Designing a nanobody against a DUF4649 family protein

The target is a DUF4649 family protein: MLNIYYQVAEDAKPMEKEYGSVNEFLQGQYLEVPPLQDHFKVIKATIDGEEVTLKDQTIGGLFNLLNK

The starting nanobody, numbered sequentially along its chain: AVQLQASGGGFVQPGGSLRLSCAASGFISDIDMMGWFRQAPGKEREFVSAIYLKFDLPYYADSVKGRFTISRDNSKNTVYLQMNSLRAEDTATYYCAALTPDGYSYTDPDDYAYWGQGTQVTVSS

Structure prediction before any mutation:
């Protein structure tokens, strides 16, 4: 289970997106209009409750990390 | 419904400190963020600080960064604003407010559903 906490803009409140798996997130980001834009700031991401360490704190950075 | 009680205002000299408190009661599980706004006479209400309650993640207006600190107590029902290095331009009525899931921008006072009574902060030599 992948949980992503993100902000669509600097002044927007944090939002949460949950995926049943990492693969669901990756498949969604390949769509013509992905559910989450690459530039959204990632506050925190967890896989089965374990925090993911990100160098690039964006949705694009999370995608690149997990798409290996 | 949520009730908010703000307190801790007063008179202080420039460079001084004050700590504001905002106690929340009622259906508090429906709150995403708690925020502080201020309004000086003849001015619009402006964003000061907010805290995202799920992670205690703080946000600050640029004008207060490094001087003000927002926090919660262990009960999670009270939010504090520690105001250090106070300046004359910090003089205002300070309001605490609560942002529900329907709110979008934590800097826009119109997005906050619940408001406390104001507490006066006056910084003067």
């Amino acid at each position: 289970m992948l949980n992503i906490y993100y902000q669509v803009a600097e002044d927007a409140k944090p939002m949460e997106k949950e995926y049943g798996s990492v693969n669901e997130f990756l498949q969604g980001q390949y769509l013509e209009v992905p559910p989450l834009q690459d530039h959204f700031k990632v506050i925190k991401a967890t896989i089965d409750g374990e925090e993911v360490t990100l160098k690039d704190q964006t949705i694009g950075g999370l995608f690149n990390l997990l798409n290996k | 419904a949520v009730q908010l009680q703000a307190s801790g205002g007063g008179f202080v000299q420039p460079g001084g400190s004050l700590r504001l408190s905002c106690a929340a009661s009622g259906f508090i599980s429906d709150i995403d963020m708690m925020g502080w706004f201020r309004q000086a006479p003849g001015k619009e209400r402006e964003f000061v600080s907010a805290i995202y309650l799920k992670f205690d993640l703080p946000y600050y207006a640029d004008s207060v960064k490094g001087r003000f600190t927002i926090s919660r107590d262990n009960s999670k029902n009270t939010v504090y604003l520690q105001m250090n290095s106070l300046r004359a331009e910090d003089t205002a009525t300070y309001y605490c407010a609560a942002l529900t899931p329907d709110g979008y921008s934590y800097t826009d006072p119109d997005d906050y559903a619940y408001w406390g009574q104001g507490t006066q902060v006056t910084v003067s030599s």

All structures and changes in binding described here come from computation, not experiment.

Round 1. What happens when the binder's CDR3 loop takes P101S+Y104D+Y106F+T107S?

Prediction: The effect is neutral, and the starting design remains the incumbent, the best so far. Asp104 gives up the tyrosine's packing against target Val8 and Ala12, and Phe106 loses a hydrogen bond to the backbone of target Glu10. Binder Ser105 and Ser107 gain hydrogen bonds to target Asp11. Positions 101 and 104 still bond to target Lys13 through their backbones, which may be why their side chains can change.

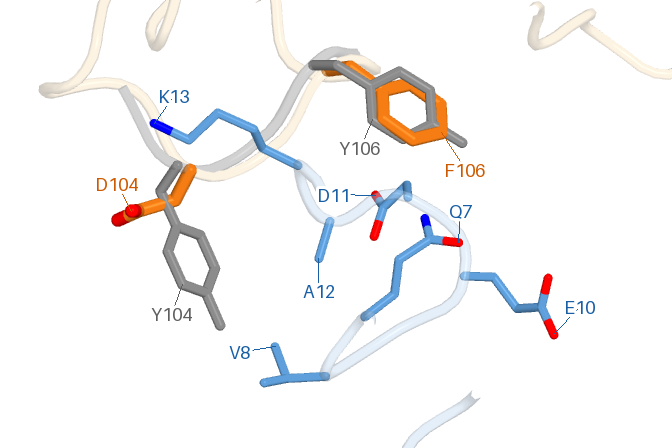
Y106F and Y104D near target Val8, Glu10, Asp11, Ala12 and Lys13, with old side chains in gray, new ones in orange and target residues in blue. Each close-up shows one of several predicted models, with close polar atoms joined by dashes; only those that persist from model to model count as bonds in the text.

Round 2. How does the binder fare with Y59N+P101W+D102S+G103Q?

Prediction: The calculation strongly disfavors this set. In the incumbent, Tyr59 hydrogen-bonds to target Gln7, the backbones of Pro101 and Gly103 bond to target Lys13, and Asp102 only grazes that lysine. The mutant cannot be placed reliably on the target, so its contacts are unknown, and no single mutation can be blamed.

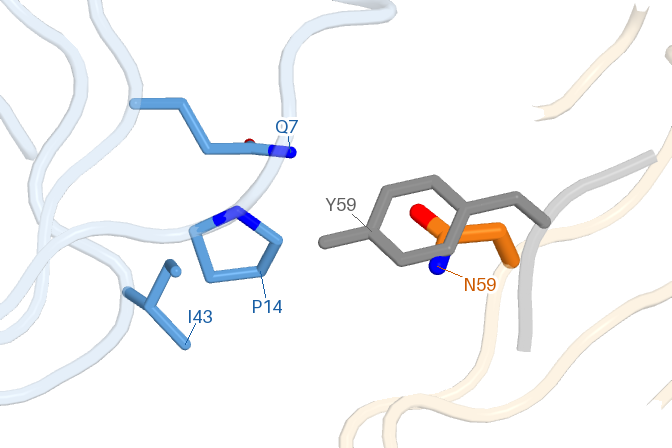
Y59N with target Gln7, Pro14 and Ile43.

Round 3. What does G103E do on its own?

Prediction: Its effect is negative. Binder Glu103 keeps the glycine's backbone hydrogen bond to target Lys13, but its neighbor Tyr104 no longer rests against target Val8 and Ala12. Glycine allows backbone shapes that other residues find costly, so adding a side chain may strain this part of CDR3.

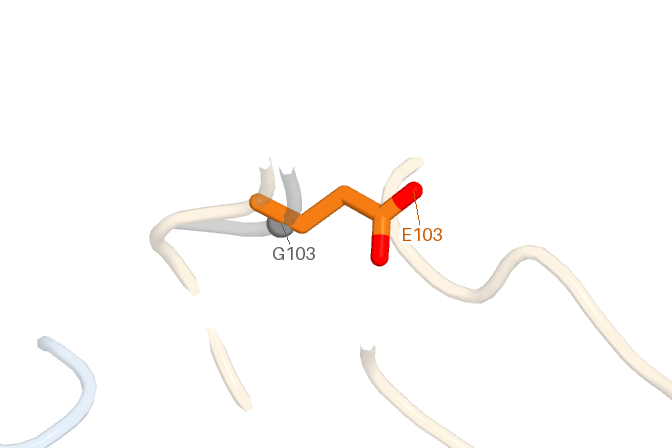
G103E, with no target residue near enough to be drawn.

Round 4. What follows from Y106F alone, which removes a hydroxyl from CDR3?

Prediction: The calculation has no real preference, and the incumbent stays. The hydrogen bond to the backbone of target Glu10 disappears, while the ring still lies against target Glu10, Asp11 and Ala12 and the backbone bond to Asp11 holds. The hydroxyl appears dispensable.

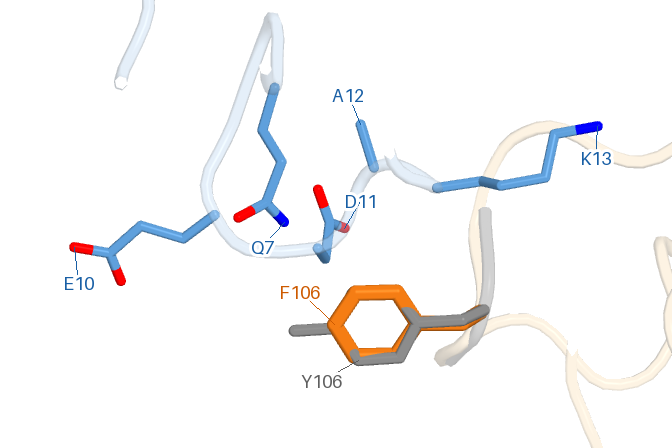
Y106F beside target Glu10, Asp11 and Ala12.

Round 5. How is an aromatic ring received in CDR3 with G103Y?

Prediction: The effect is strongly negative. The glycine's backbone bonds to target Lys13, whereas the tyrosine variant yields no trustworthy complex to inspect. Together with G103E, this suggests that the loop needs glycine's small size or flexibility here.

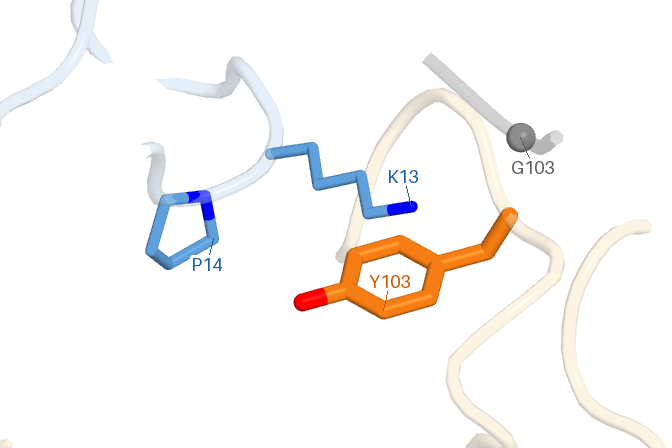
G103Y with target Lys13 and Pro14.

Round 6. What about tyrosine two positions along, as S105Y?

Prediction: Little changes, and the mutation is not kept. Binder Ser105 hydrogen-bonds to the backbone of target Asp11, while Tyr105 instead lies against target Asp11 and Ala12. Binder Tyr104 also picks up contact with target Met15. The added packing seems to roughly repay the lost bond.

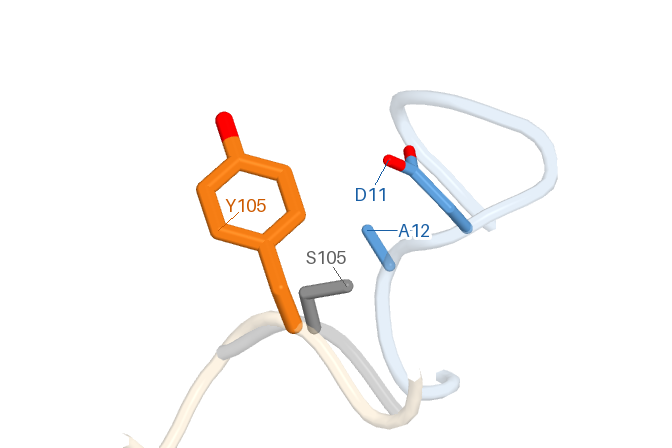
S105Y beside target Asp11 and Ala12.

Round 7. How does CDR1 respond to M33Y?

Prediction: This mutation is heavily disfavored by the calculation. Binder Met33 sits against target Lys13, and with tyrosine there no dependable binding arrangement emerges. A slender, flexible methionine can plausibly fit alongside the lysine where a rigid ring cannot.

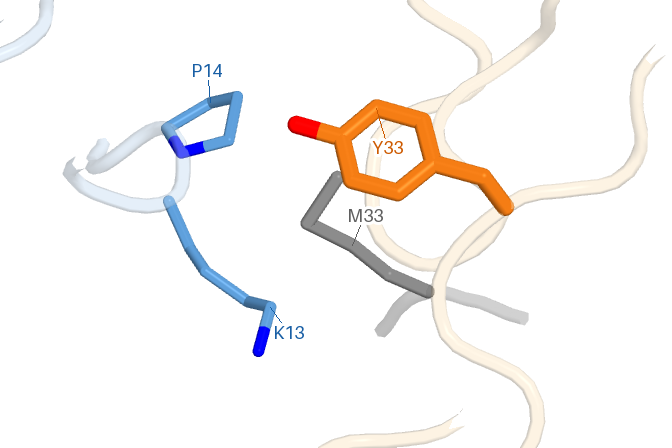
M33Y with target Lys13 and Pro14.

Round 8. What comes of Y59R in CDR2?

Prediction: The calculation disfavors it. Arg59 still hydrogen-bonds to target Gln7 but lacks the tyrosine's packing on that residue. Binder Phe55 also loses touch with target Lys44, and binder Tyr106 stops packing against target Glu10. A hydrogen bond alone apparently does not replace what the flat ring supplies.

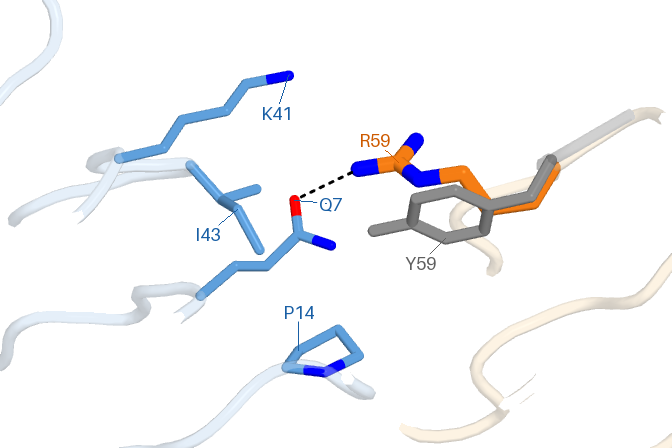
Y59R among target Gln7, Pro14, Lys41 and Ile43.

Round 9. Where does K54M+Y59L+G103D+Y104F, spanning CDR2 and CDR3, leave the design?

Prediction: The effect is large and negative. In the incumbent, these positions respectively meet target Tyr5, Gln7, Lys13 and the patch of Val8, Ala12 and Lys13. The mutant has no credible placement to compare. Replacing binder Gly103 or Tyr59 is disfavored in earlier rounds, which makes both suspects, but this round cannot separate the causes.

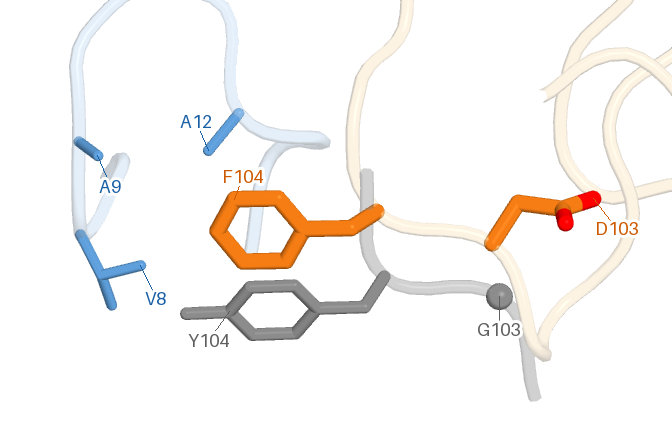
Y104F and G103D with target Val8, Ala9 and Ala12.

Round 10. What if Y52D puts a carboxylate in CDR2?

Prediction: It is strongly disfavored. Asp52 touches target Pro14 as the tyrosine does, and binder Leu57 and Tyr59 now touch that proline too. However, binder Lys54 and Phe55 lose their packing on target Tyr5 and Lys44 respectively, and Tyr59 loses its hydrogen bond to target Gln7. Aromatic rings pair well with proline, and a short, charged substitute may shift how the whole loop sits.

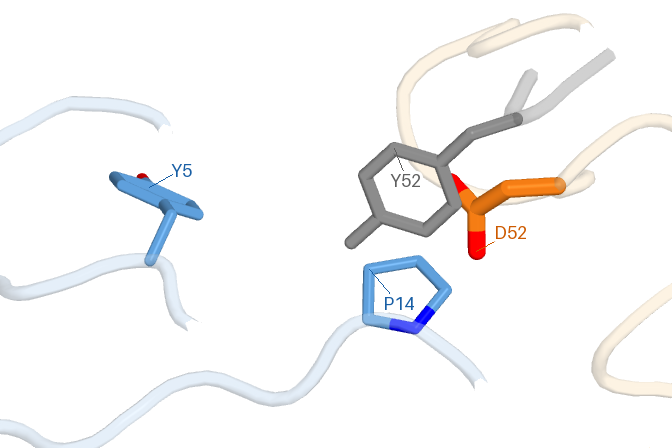
Y52D with target Tyr5 and Pro14.

Round 11. How does tryptophan do in CDR1, as M33W?

Prediction: The result is sharply negative. The modelled complex is too uncertain to show what replaces the contact between binder Met33 and target Lys13. Both aromatic substitutions tried here fare badly, consistent with limited room beside the lysine.

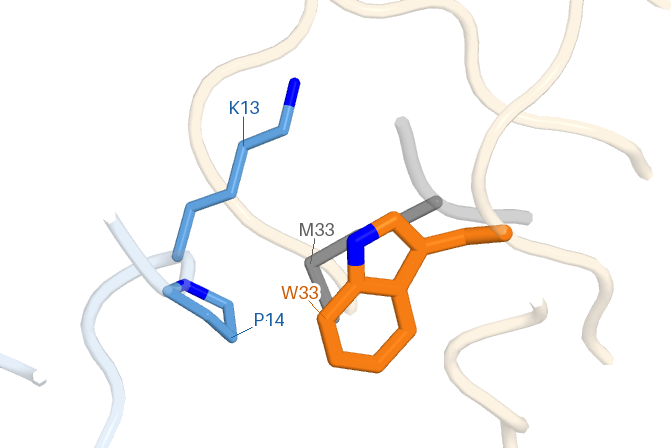
M33W with target Lys13 and Pro14.

Round 12. What is the effect of F55L in CDR2?

Prediction: The calculation favors it, and the Leu55 design becomes the incumbent. Phe55 lies against target Tyr5 and Lys44, while leucine keeps only Tyr5. Meanwhile, binder Tyr52 gains contact with target Tyr5, and binder Tyr59 with target Pro14. The smaller hydrophobic side chain may let its neighbors settle closer to the target.

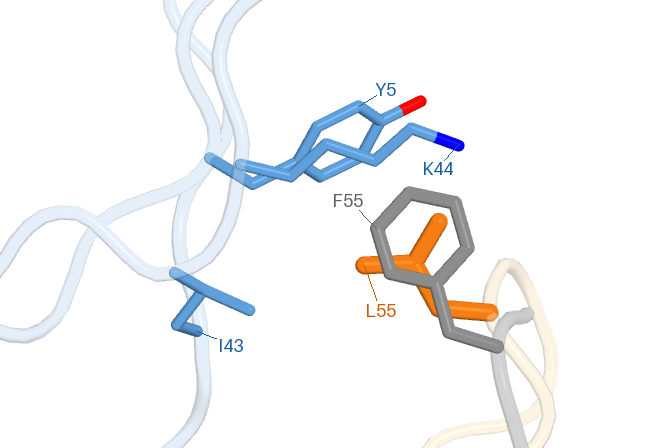
F55L near target Tyr5, Ile43 and Lys44.

Round 13. With Leu55 in place, what does Y104S do in CDR3?

Prediction: The design comes out about level, so Tyr104 stays. Serine gives up the ring's contacts with target Val8 and Ala12 but preserves the backbone-to-backbone hydrogen bond with target Lys13. As in round 1, the main chain seems to matter more here than the side chain.

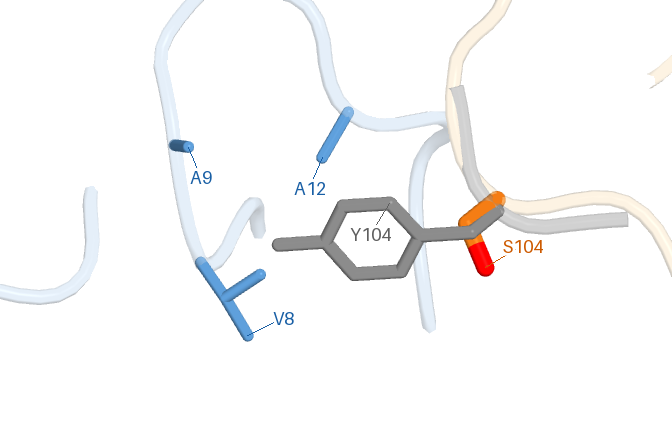
Y104S with target Val8, Ala9 and Ala12.

Round 14. How does D32E+Y104N+S105Y+Y106F compare with the incumbent?

Prediction: The effect is positive, and all four mutations carry forward alongside F55L. In CDR1, Glu32 maintains the aspartate's salt bridge to target Lys13 with a longer side chain. In CDR3, Asn104 keeps its backbone bond to that lysine but loses the packing on target Val8 and Ala12. Tyr105 trades a hydrogen bond for contact with target Asp11 and Ala12, and Phe106 drops the bond to target Glu10.

Elsewhere, binder Thr107 gains a hydrogen bond to target Asp11, while binder Leu99 and Thr100 let go of target Lys13. These exchanges do not clearly explain the gain. S105Y and Y106F are each neutral in the starting design, and the other two mutations are never tried alone, so the credit belongs to the combination.

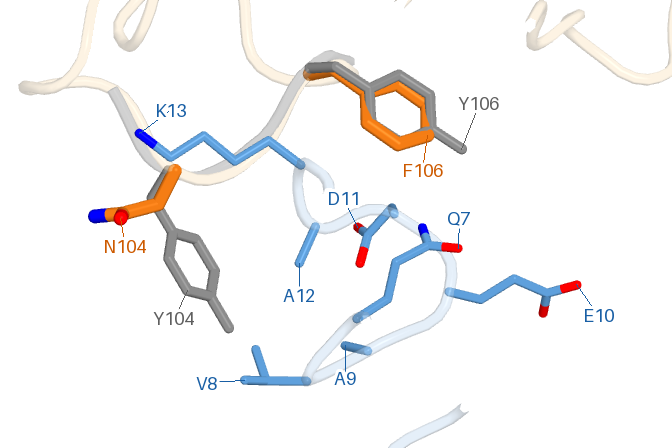
Y106F and Y104N near target Val8, Glu10, Asp11, Ala12 and Lys13.

Round 15. What does I28L do in CDR1?

Prediction: It makes no appreciable difference, and the incumbent keeps Ile28. Neither isoleucine nor leucine has a lasting contact with the target here, so exchanging such similar side chains probably leaves the interface undisturbed.

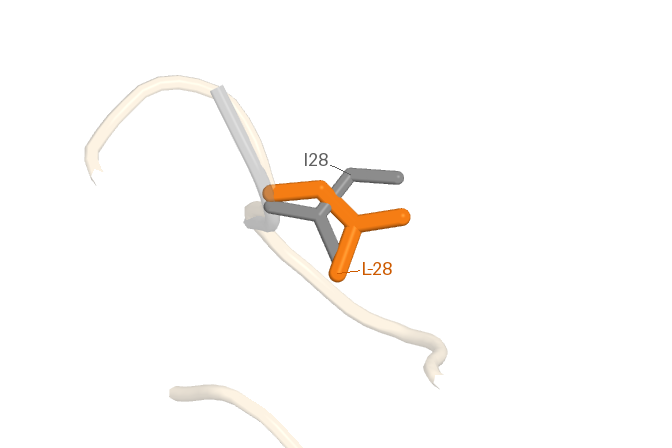
I28L, with no target residue within drawing range.

Round 16. What happens when CDR2 takes L57Y?

Prediction: The mutation is favored by the calculation and joins the incumbent. Tyr57 retains the leucine's contact with target Ile43 and adds a hydrogen bond to target Lys41. Binder Leu55 also gains packing against target Ile43 and Lys44. Tyrosine plausibly suits this spot because its ring covers a hydrophobic residue while its hydroxyl reaches a polar one.

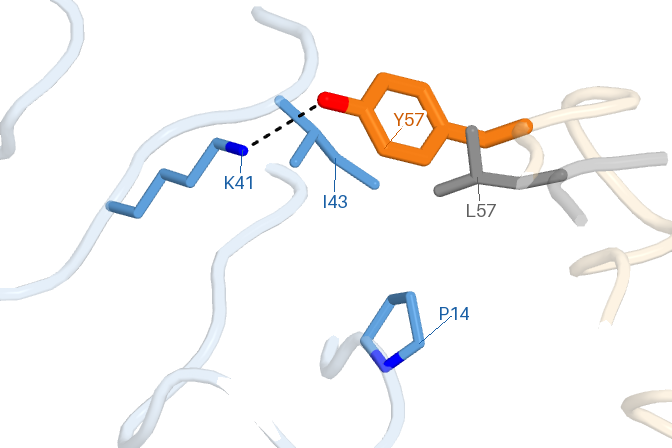
L57Y with target Pro14, Lys41 and Ile43.

The best design overall carries D32E+F55L+L57Y+Y104N+S105Y+Y106F. It is predicted to bind far better than the starting nanobody, and its interface is modelled with confidence.

Its sequence is: AVQLQASGGGFVQPGGSLRLSCAASGFISDIEMMGWFRQAPGKEREFVSAIYLKLDYPYYADSVKGRFTISRDNSKNTVYLQMNSLRAEDTATYYCAALTPDGNYFTDPDDYAYWGQGTQVTVSS

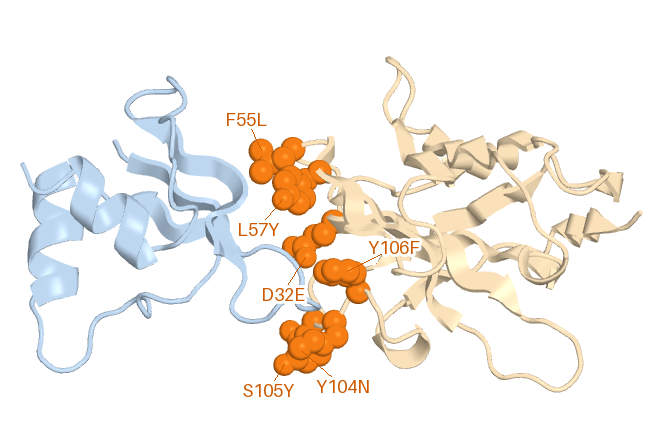
The whole final complex, with the target in pale blue, the binder in pale orange and side chains that differ from the start as orange spheres.

What does this target want from a binder? The predictions favor a grip on two areas. One is the target loop from Glu10 to Pro14, centered on Lys13. The binder meets that lysine with an acidic side chain at 32, a flexible methionine at 33 and backbone hydrogen bonds from 101, 103 and 104. Side chains at 104 and 105 can vary, and the ring at 106 covers target Asp11 and Ala12 without needing a hydroxyl.

The other area is the target's strand surface and the adjoining Pro14, met by CDR2. Here the predictions favor binder Tyr52 against target Pro14, leucine over phenylalanine at 55 against target Tyr5, and tyrosines at 57 and 59 that both pack and hydrogen-bond, the first with target Ile43 and Lys41, the second with target Gln7. In the final model, binder Lys54 also lies against target Tyr5 and forms a salt bridge with target Glu16.

The calculations argue against large aromatic rings at binder position 33, against replacing Gly103, and against trading the rings at 52 and 59 for the charged residues tried there, even when the substitute still reaches the same target residue.